Interviewer: The target's only tryptophan sits in a loop at the binding site. The protein is a YjbQ family member from Pseudomonadota, with this sequence: MRQCFDELTIHTRGHSMHLITQAVGGTIQHSGIQQGICQLSCLHTSASLVVQENASLDVQTDLLAFLDHLAPMEAGRYTHDLEGLDDMPAHLKTVLTQTHLSLSIRHGQLVLGQWQGIFLLEHRQQGSHRRIQVHIIGGD

The starting minibinder is: GKKLSAADYDEMMQEMLRELYEEFGDDHPKVYMRLQKAAAPYNGRISEEELERLLEESVEEYKKEKEAKR

This is the structural model for those sequences.
């Protein structure tokens, strides 16, 4: 069993979903691991990860709107308010989604359903540089 | 041609999804799924020009299929 570590930096647009499936796939290709597990860790508290449907723009739009409904930017709604109206909503949206993903590797490829993509969710209104740790454990 | 970086590939695929939504509305997933299938054998190792060609072919195939069902 071998371990490989890599880090992705994703340059985000505010309030958006960023497809990262091929970026993650590239780290697996570089590792040479054929069978194993790929763990992703989002190194932020205001951005997060999901595996979601990747062929309908409407689905992506509706997912973002649903999170806005659950954690709206409203003055006076949250006791933590020192870092702007979108800061506490971004923390809540991260709690409602995933900070970590665990994905299988077979034959040197991520195991994903045909319509599944890996996405980074940027919850702040302004884009940022978001770091994702890729940790691969496996072999041949 | 030079192959896309993995990050540029992901970004181009998302841009193409948006373009297909604007052209085909509710049908855009059908066209995008054709593009995904056509691109899959390349495993992300593809030039910008080749990916654009696959998009054009996917659009043409969808239009031919839609016309044949009249």
């Amino acid at each position: 069993m071998r371990q490989c570590f890599d880090e992705l930096t994703i340059h985000t647009r505010g309030h958006s979903m960023h497809l990262i499936t091929q970026a993650v796939g590239g780290t697996i290709q570089h590792s040479g691991i054929q069978q194993g597990i790929c763990q992703l860790s989002c190194l932020h508290t205001s951005a997060s990860l999901v595996v979601q449907e990747n062929a309908s723009l409407d689905v992506q739009t509706d997912l973002l709107a649903f999170l806005d409904h659950l954690a709206p930017m409203e003055a006076g709604r949250y006791t933590h308010d020192l870092e702007g109206l979108d800061d506490m909503p971004a923390h809540l949206k991260t709690v409602l989604t995933q900070t970590h993903l665990s994905l299988s590797i077979r034959h040197g490829q991520l195991v994903l359903g045909q319509w599944q993509g890996i996405f980074l969710l940027e919850h702040r209104q302004q884009g940022s540089h978001r770091r994702i740790q890729v940790h691969i454990i496996g072999g041949d | 041609g030079k192959k896309l970086s993995a990050a540029d590939y992901d970004e181009m695929m998302q841009e193409m999804l948006r373009e297909l939504y604007e052209e085909f509305g509710d049908d855009h997933p059908k066209v995008y799924m054709r593009l995904q299938k056509a691109a899959a054998p390349y495993n992300g190792r593809i030039s910008e020009e080749e990916l654009e060609r696959l998009l054009e072919e996917s659009v043409e195939e969808y239009k031919k299929e839609k016309e044949a069902k009249r």

How do they meet?

Designer: The binder's first helix crosses target Leu19, Gln22 and Leu57, while its second covers target Asn54 to Leu57 and that tryptophan, Trp115. All structures and outcomes here are computed predictions, untested by experiment.

Interviewer: Rate a binder mutant with Leu17 to Met and His28 to Arg.

Designer: Very harmful, by prediction. In the second helix, Arg28 gains a salt bridge to target Asp58 but gives up histidine's contacts with target Ser56 and Leu57, including a backbone hydrogen bond. Met17, in the first helix, also leaves Leu57. The salt bridge apparently cannot compensate.

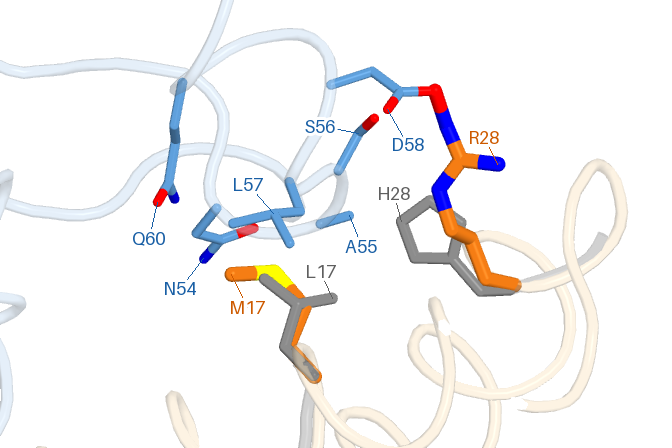
Leu17 to Met and His28 to Arg near target Leu57 and Asp58, with old side chains gray, new ones orange and target residues blue. These views use one predicted model apiece and draw its polar contacts as dashes; some don't hold up in repeat predictions, and the text doesn't count them.

Interviewer: My colleague expects Asp10 to Phe with Gln14 to His to bind more poorly. Do you agree?

Designer: Yes, the prediction is far poorer, with no reliable placement. Both sit in the first helix, where Asp10 hydrogen-bonds to the backbone of target Gln22 and Ala23, and Gln14 to target Gln60. Phenylalanine cannot replace those bonds, though either swap could be responsible.

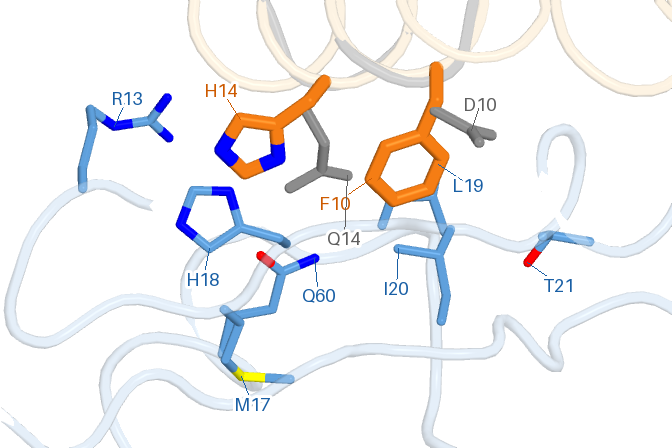
Asp10 to Phe and Gln14 to His, overlaid on the earlier pose near target Leu19 and Gln60.

Interviewer: With Asp10 to Tyr and Tyr21 to Trp, would binding suffer?

Designer: Yes, badly in the model, which cannot settle on a pose. Another ring replaces the small carboxylate, and binder Tyr21, resting on target Leu57, grows bulkier. Either might spoil the fit.

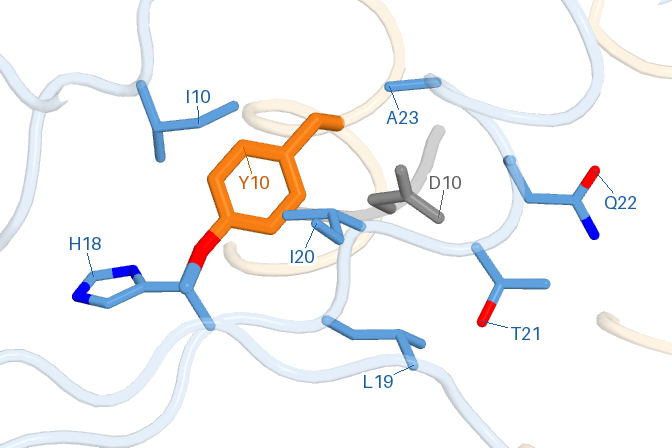
Asp10 to Tyr near target Gln22 and Ala23.

Interviewer: Should I prioritize Glu11 to Leu with Gly44 to Asp?

Designer: No, predicted binding falls steeply and the docking is uncertain. Leucine cannot keep Glu11's salt bridge to target Arg13. Gly44, which grazes target Gln22, may give its binder loop flexibility that aspartate lacks.

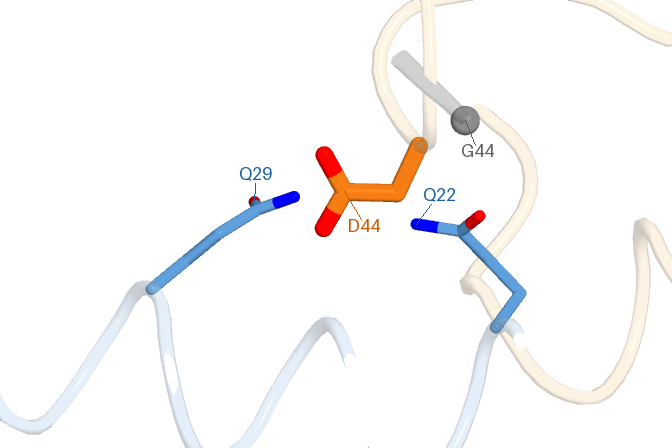
Gly44 to Asp, overlaid on the earlier pose near target Gln22 and Gln29.

Interviewer: Do Met13 to Leu and His28 to Ile tighten or loosen the modelled complex?

Designer: They loosen it greatly. Leu13 sits more firmly against target Leu19 than methionine does, but Ile28 only brushes target Ala55. Losing histidine's hold on target Ser56 and Leu57 is the likelier cost.

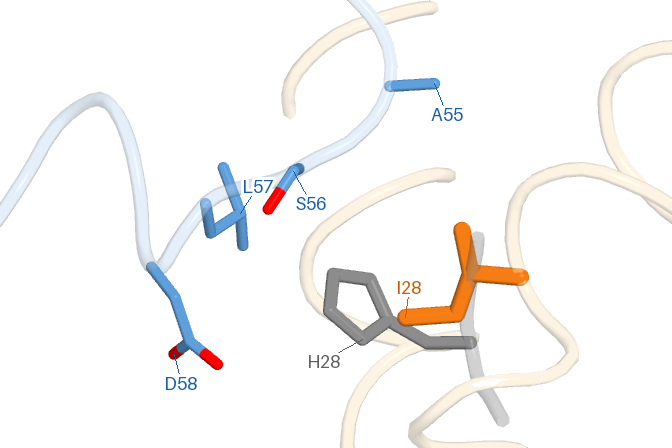
His28 to Ile near target Ala55 through Asp58.

Interviewer: Label Leu17 to Gln with Arg45 to Asn as gain, loss or neutral.

Designer: A predicted gain, and this becomes the working design. Gln17 keeps leucine's contact with target Leu57 and hydrogen-bonds to the backbone of target Ala55, which leucine only lies against. Binder Gln14 trades target Gln60 for the backbone of target Met17 and Leu19. Loop position 45 skims target Gln29 either way, so Gln17 is the plausible, unproven contributor.

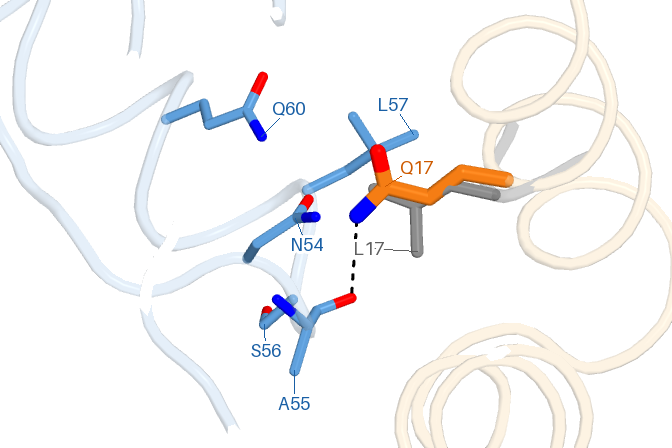
Leu17 to Gln near target Ala55 and Leu57.

Interviewer: How would you rate Arg18 to Lys with Asn45 to Ser?

Designer: Most likely neutral in the model, so neither is kept. Lysine leaves a positive charge near target Arg13, just as arginine does. Ser45 makes no lasting contact, and binder Asn43 loses its bond to target Gln22, apparently at little cost.

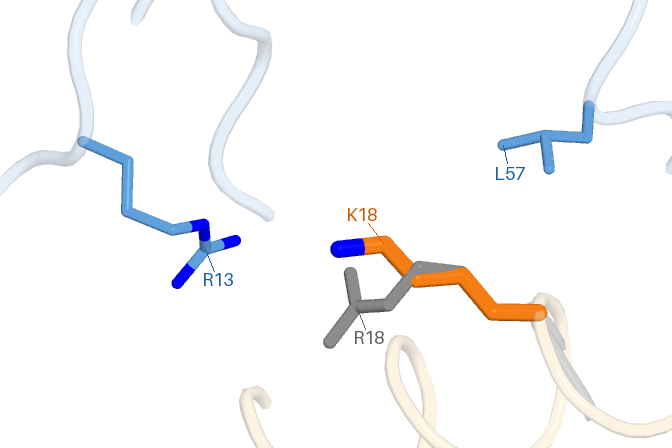
Arg18 to Lys near target Arg13 and Leu57.

Interviewer: Is my colleague right to expect poorer binding from His28 to Phe with Gly44 to Gln?

Designer: Yes, much poorer by prediction, without a dependable pose. Phenylalanine offers a ring but no nitrogen to bond with the backbone of target Leu57. The binder's loop glycine goes too, so the blame is unclear.

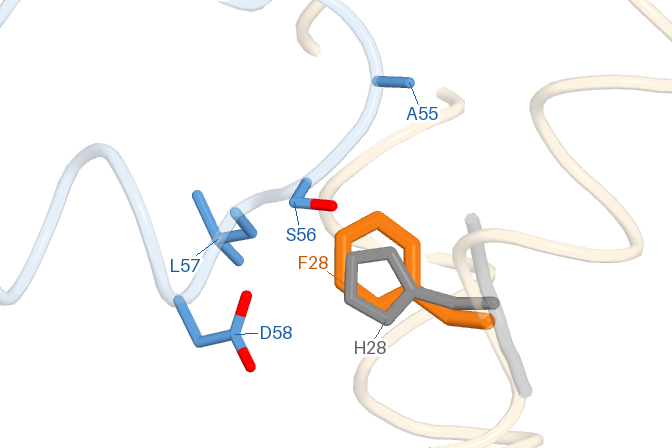
His28 to Phe near target Ser56 and Leu57.

Interviewer: Would binding suffer with Ala6 to Gly and Ala7 to Ile?

Designer: No, it is predicted to improve, and both join the working design. Early in the first helix, Ile7 reaches target Ile10, a hydrophobic contact alanine lacks. Gly6 eases off target Gln22, and binder Asp10 adds a bond to the backbone of target Thr21. Perhaps the smaller residue lets the helix settle closer.

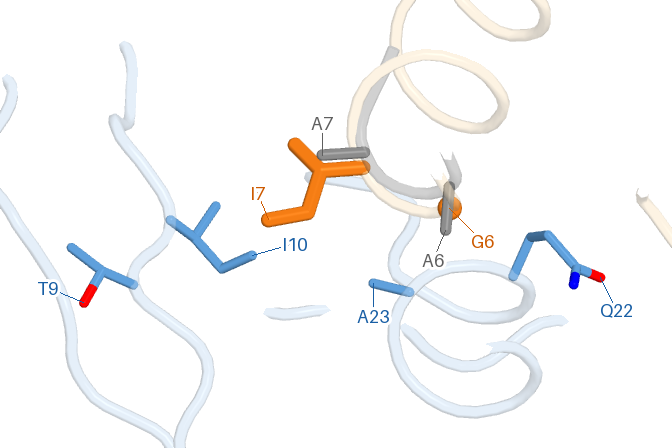
Ala6 to Gly and Ala7 to Ile near target Ile10, Gln22 and Ala23.

Interviewer: Does Gly6 to Ala with Asp10 to Glu deserve priority?

Designer: No, modelled binding drops sharply. Glu10 keeps aspartate's backbone bonds and Ala6 presses on target Gln22 and Ala23. Yet binder Arg18, Gln36 and Asn43 lose contacts with target Leu57, Asn54 and Gln29, respectively. The added bulk may shift the whole binder.

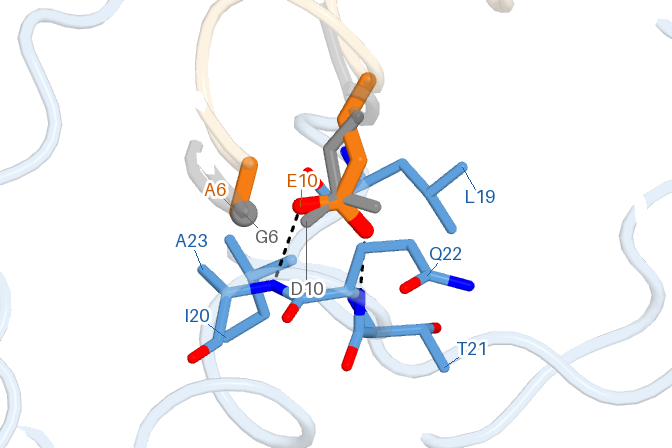
Asp10 to Glu and Gly6 to Ala near target Thr21 through Ala23.

Interviewer: In the model, do Tyr21 to Ser and Tyr32 to Thr tighten or loosen things?

Designer: They loosen the complex considerably. Ser21 loses tyrosine's hydrogen bond to target Asp58 and hardly reaches target Leu57. In the second helix, Thr32 keeps target Ala55 but loses Asn54, while binder Gln17 switches its bond from Ala55 to Asn54. Small side chains probably leave this loop poorly covered.

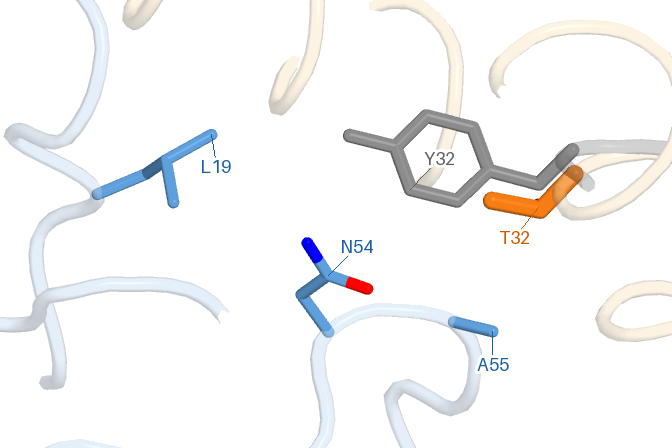
Tyr32 to Thr near target Asn54 and Ala55.

Interviewer: Gain, loss or neutral for Gln36 to Glu with Gly44 to Ser?

Designer: A predicted loss. Gln36, in the second helix, bonds to both backbone and side chain of target Asn54. Glutamate loses both bonds, perhaps because it cannot donate a hydrogen. Ser44's new bond to target Gln22 seems insufficient compensation.

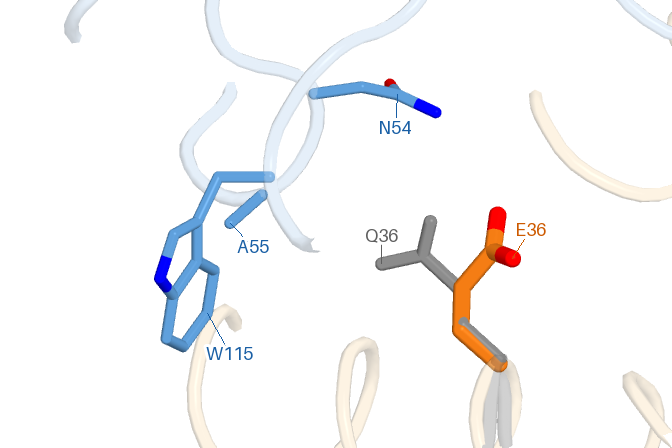
Gln36 to Glu near target Asn54.

Interviewer: Rate Gln14 to Glu with Met33 to Ser.

Designer: Harmful, the model suggests. Glu14 keeps the backbone bond to target Leu19 but loses the one to target Met17, again consistent with a missing donor. Ser33 still touches target Trp115 but lacks methionine's reach to target Ala55.

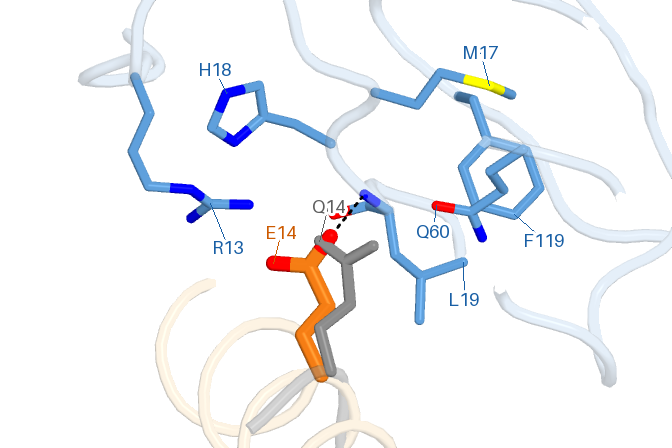
Gln14 to Glu near target Met17 and Leu19.

Interviewer: My colleague expects Asp10 to Tyr with Met33 to Val to bind more poorly. Your opinion?

Designer: The prediction agrees: far weaker, with no trustworthy pose. Tyrosine probably cannot fit where aspartate meets the backbone of target Thr21 through Ala23. Shorter, branched Val33 might also fit poorly against target Ala55 and Trp115.

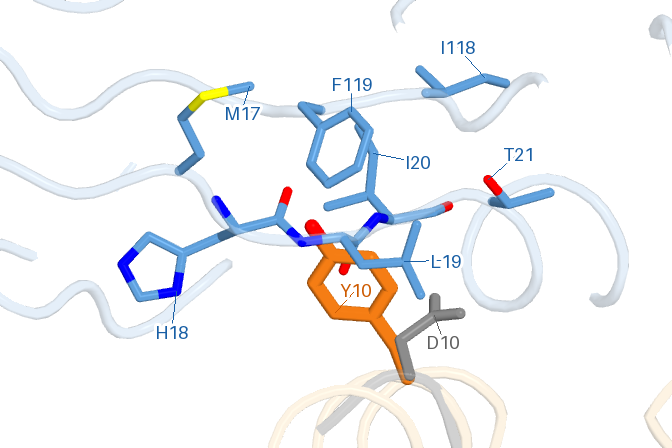
Asp10 to Tyr, overlaid on the earlier pose near target Leu19 through Thr21.

Interviewer: Would Tyr9 to Ile with Gln17 to Asn hurt binding?

Designer: Yes, it is expected to suffer. Ile9 still meets target Gln22 and Asn17 retains target Ala55 and Leu57, so their own contacts don't explain it. Elsewhere, binder Tyr21 loses target Asp58 and binder Tyr32 loses Ala55, while new contacts form at target Gln114, suggesting a shift.

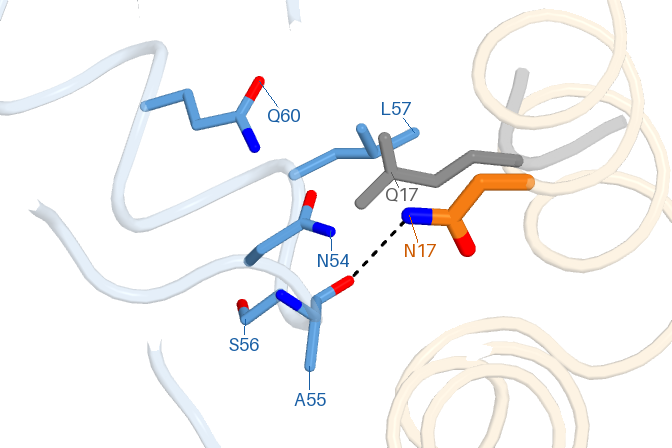
Gln17 to Asn near target Ala55 and Leu57.

Interviewer: Should I prioritize Gln17 to Ala with Gln36 to Trp?

Designer: No, computed binding falls heavily. Ala17 still touches target Leu57 and Trp36 lies against target Asn54, but the glutamines' hydrogen bonds to Ala55 and Asn54 vanish. Packing alone seems a poor substitute.

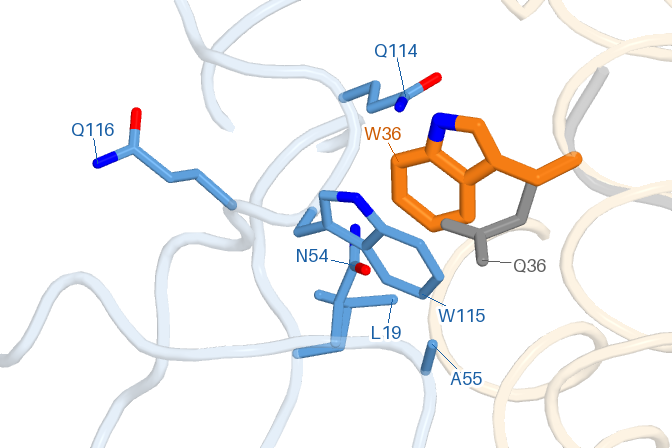
Gln36 to Trp near target Asn54 and Trp115.

Interviewer: Which design comes out best?

Designer: The one carrying Ala6 to Gly, Ala7 to Ile, Leu17 to Gln and Arg45 to Asn, predicted to bind far better than the start: GKKLSGIDYDEMMQEMQRELYEEFGDDHPKVYMRLQKAAAPYNGNISEEELERLLEESVEEYKKEKEAKR

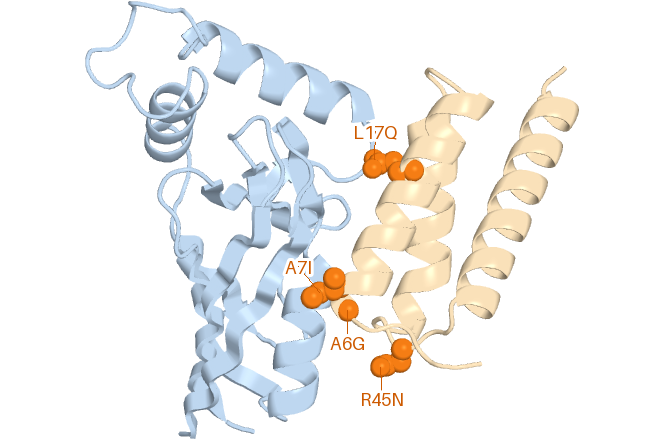
The final complex, with target pale blue, binder pale orange and changed side chains as orange spheres.

Interviewer: What does this target want from a binder?

Designer: The predictions favor hydrogen bonds to its backbone: binder Asp10 to target Thr21 through Ala23, Gln14 to Met17 and Leu19, Gln17 to Ala55, His28 to Leu57, and Gln36 to Asn54. Around these, they favor binder Tyr21, Tyr32 and Met33 covering the target's loops, and hydrophobic Ile7, alongside small Gly6, reaching target Ile10.

They disfavor enlarging binder Asp10, replacing His28 or Gly44, shrinking those tyrosines, or turning the interface glutamines into acids. Since every mutant pairs two swaps, each single-position preference remains an inference.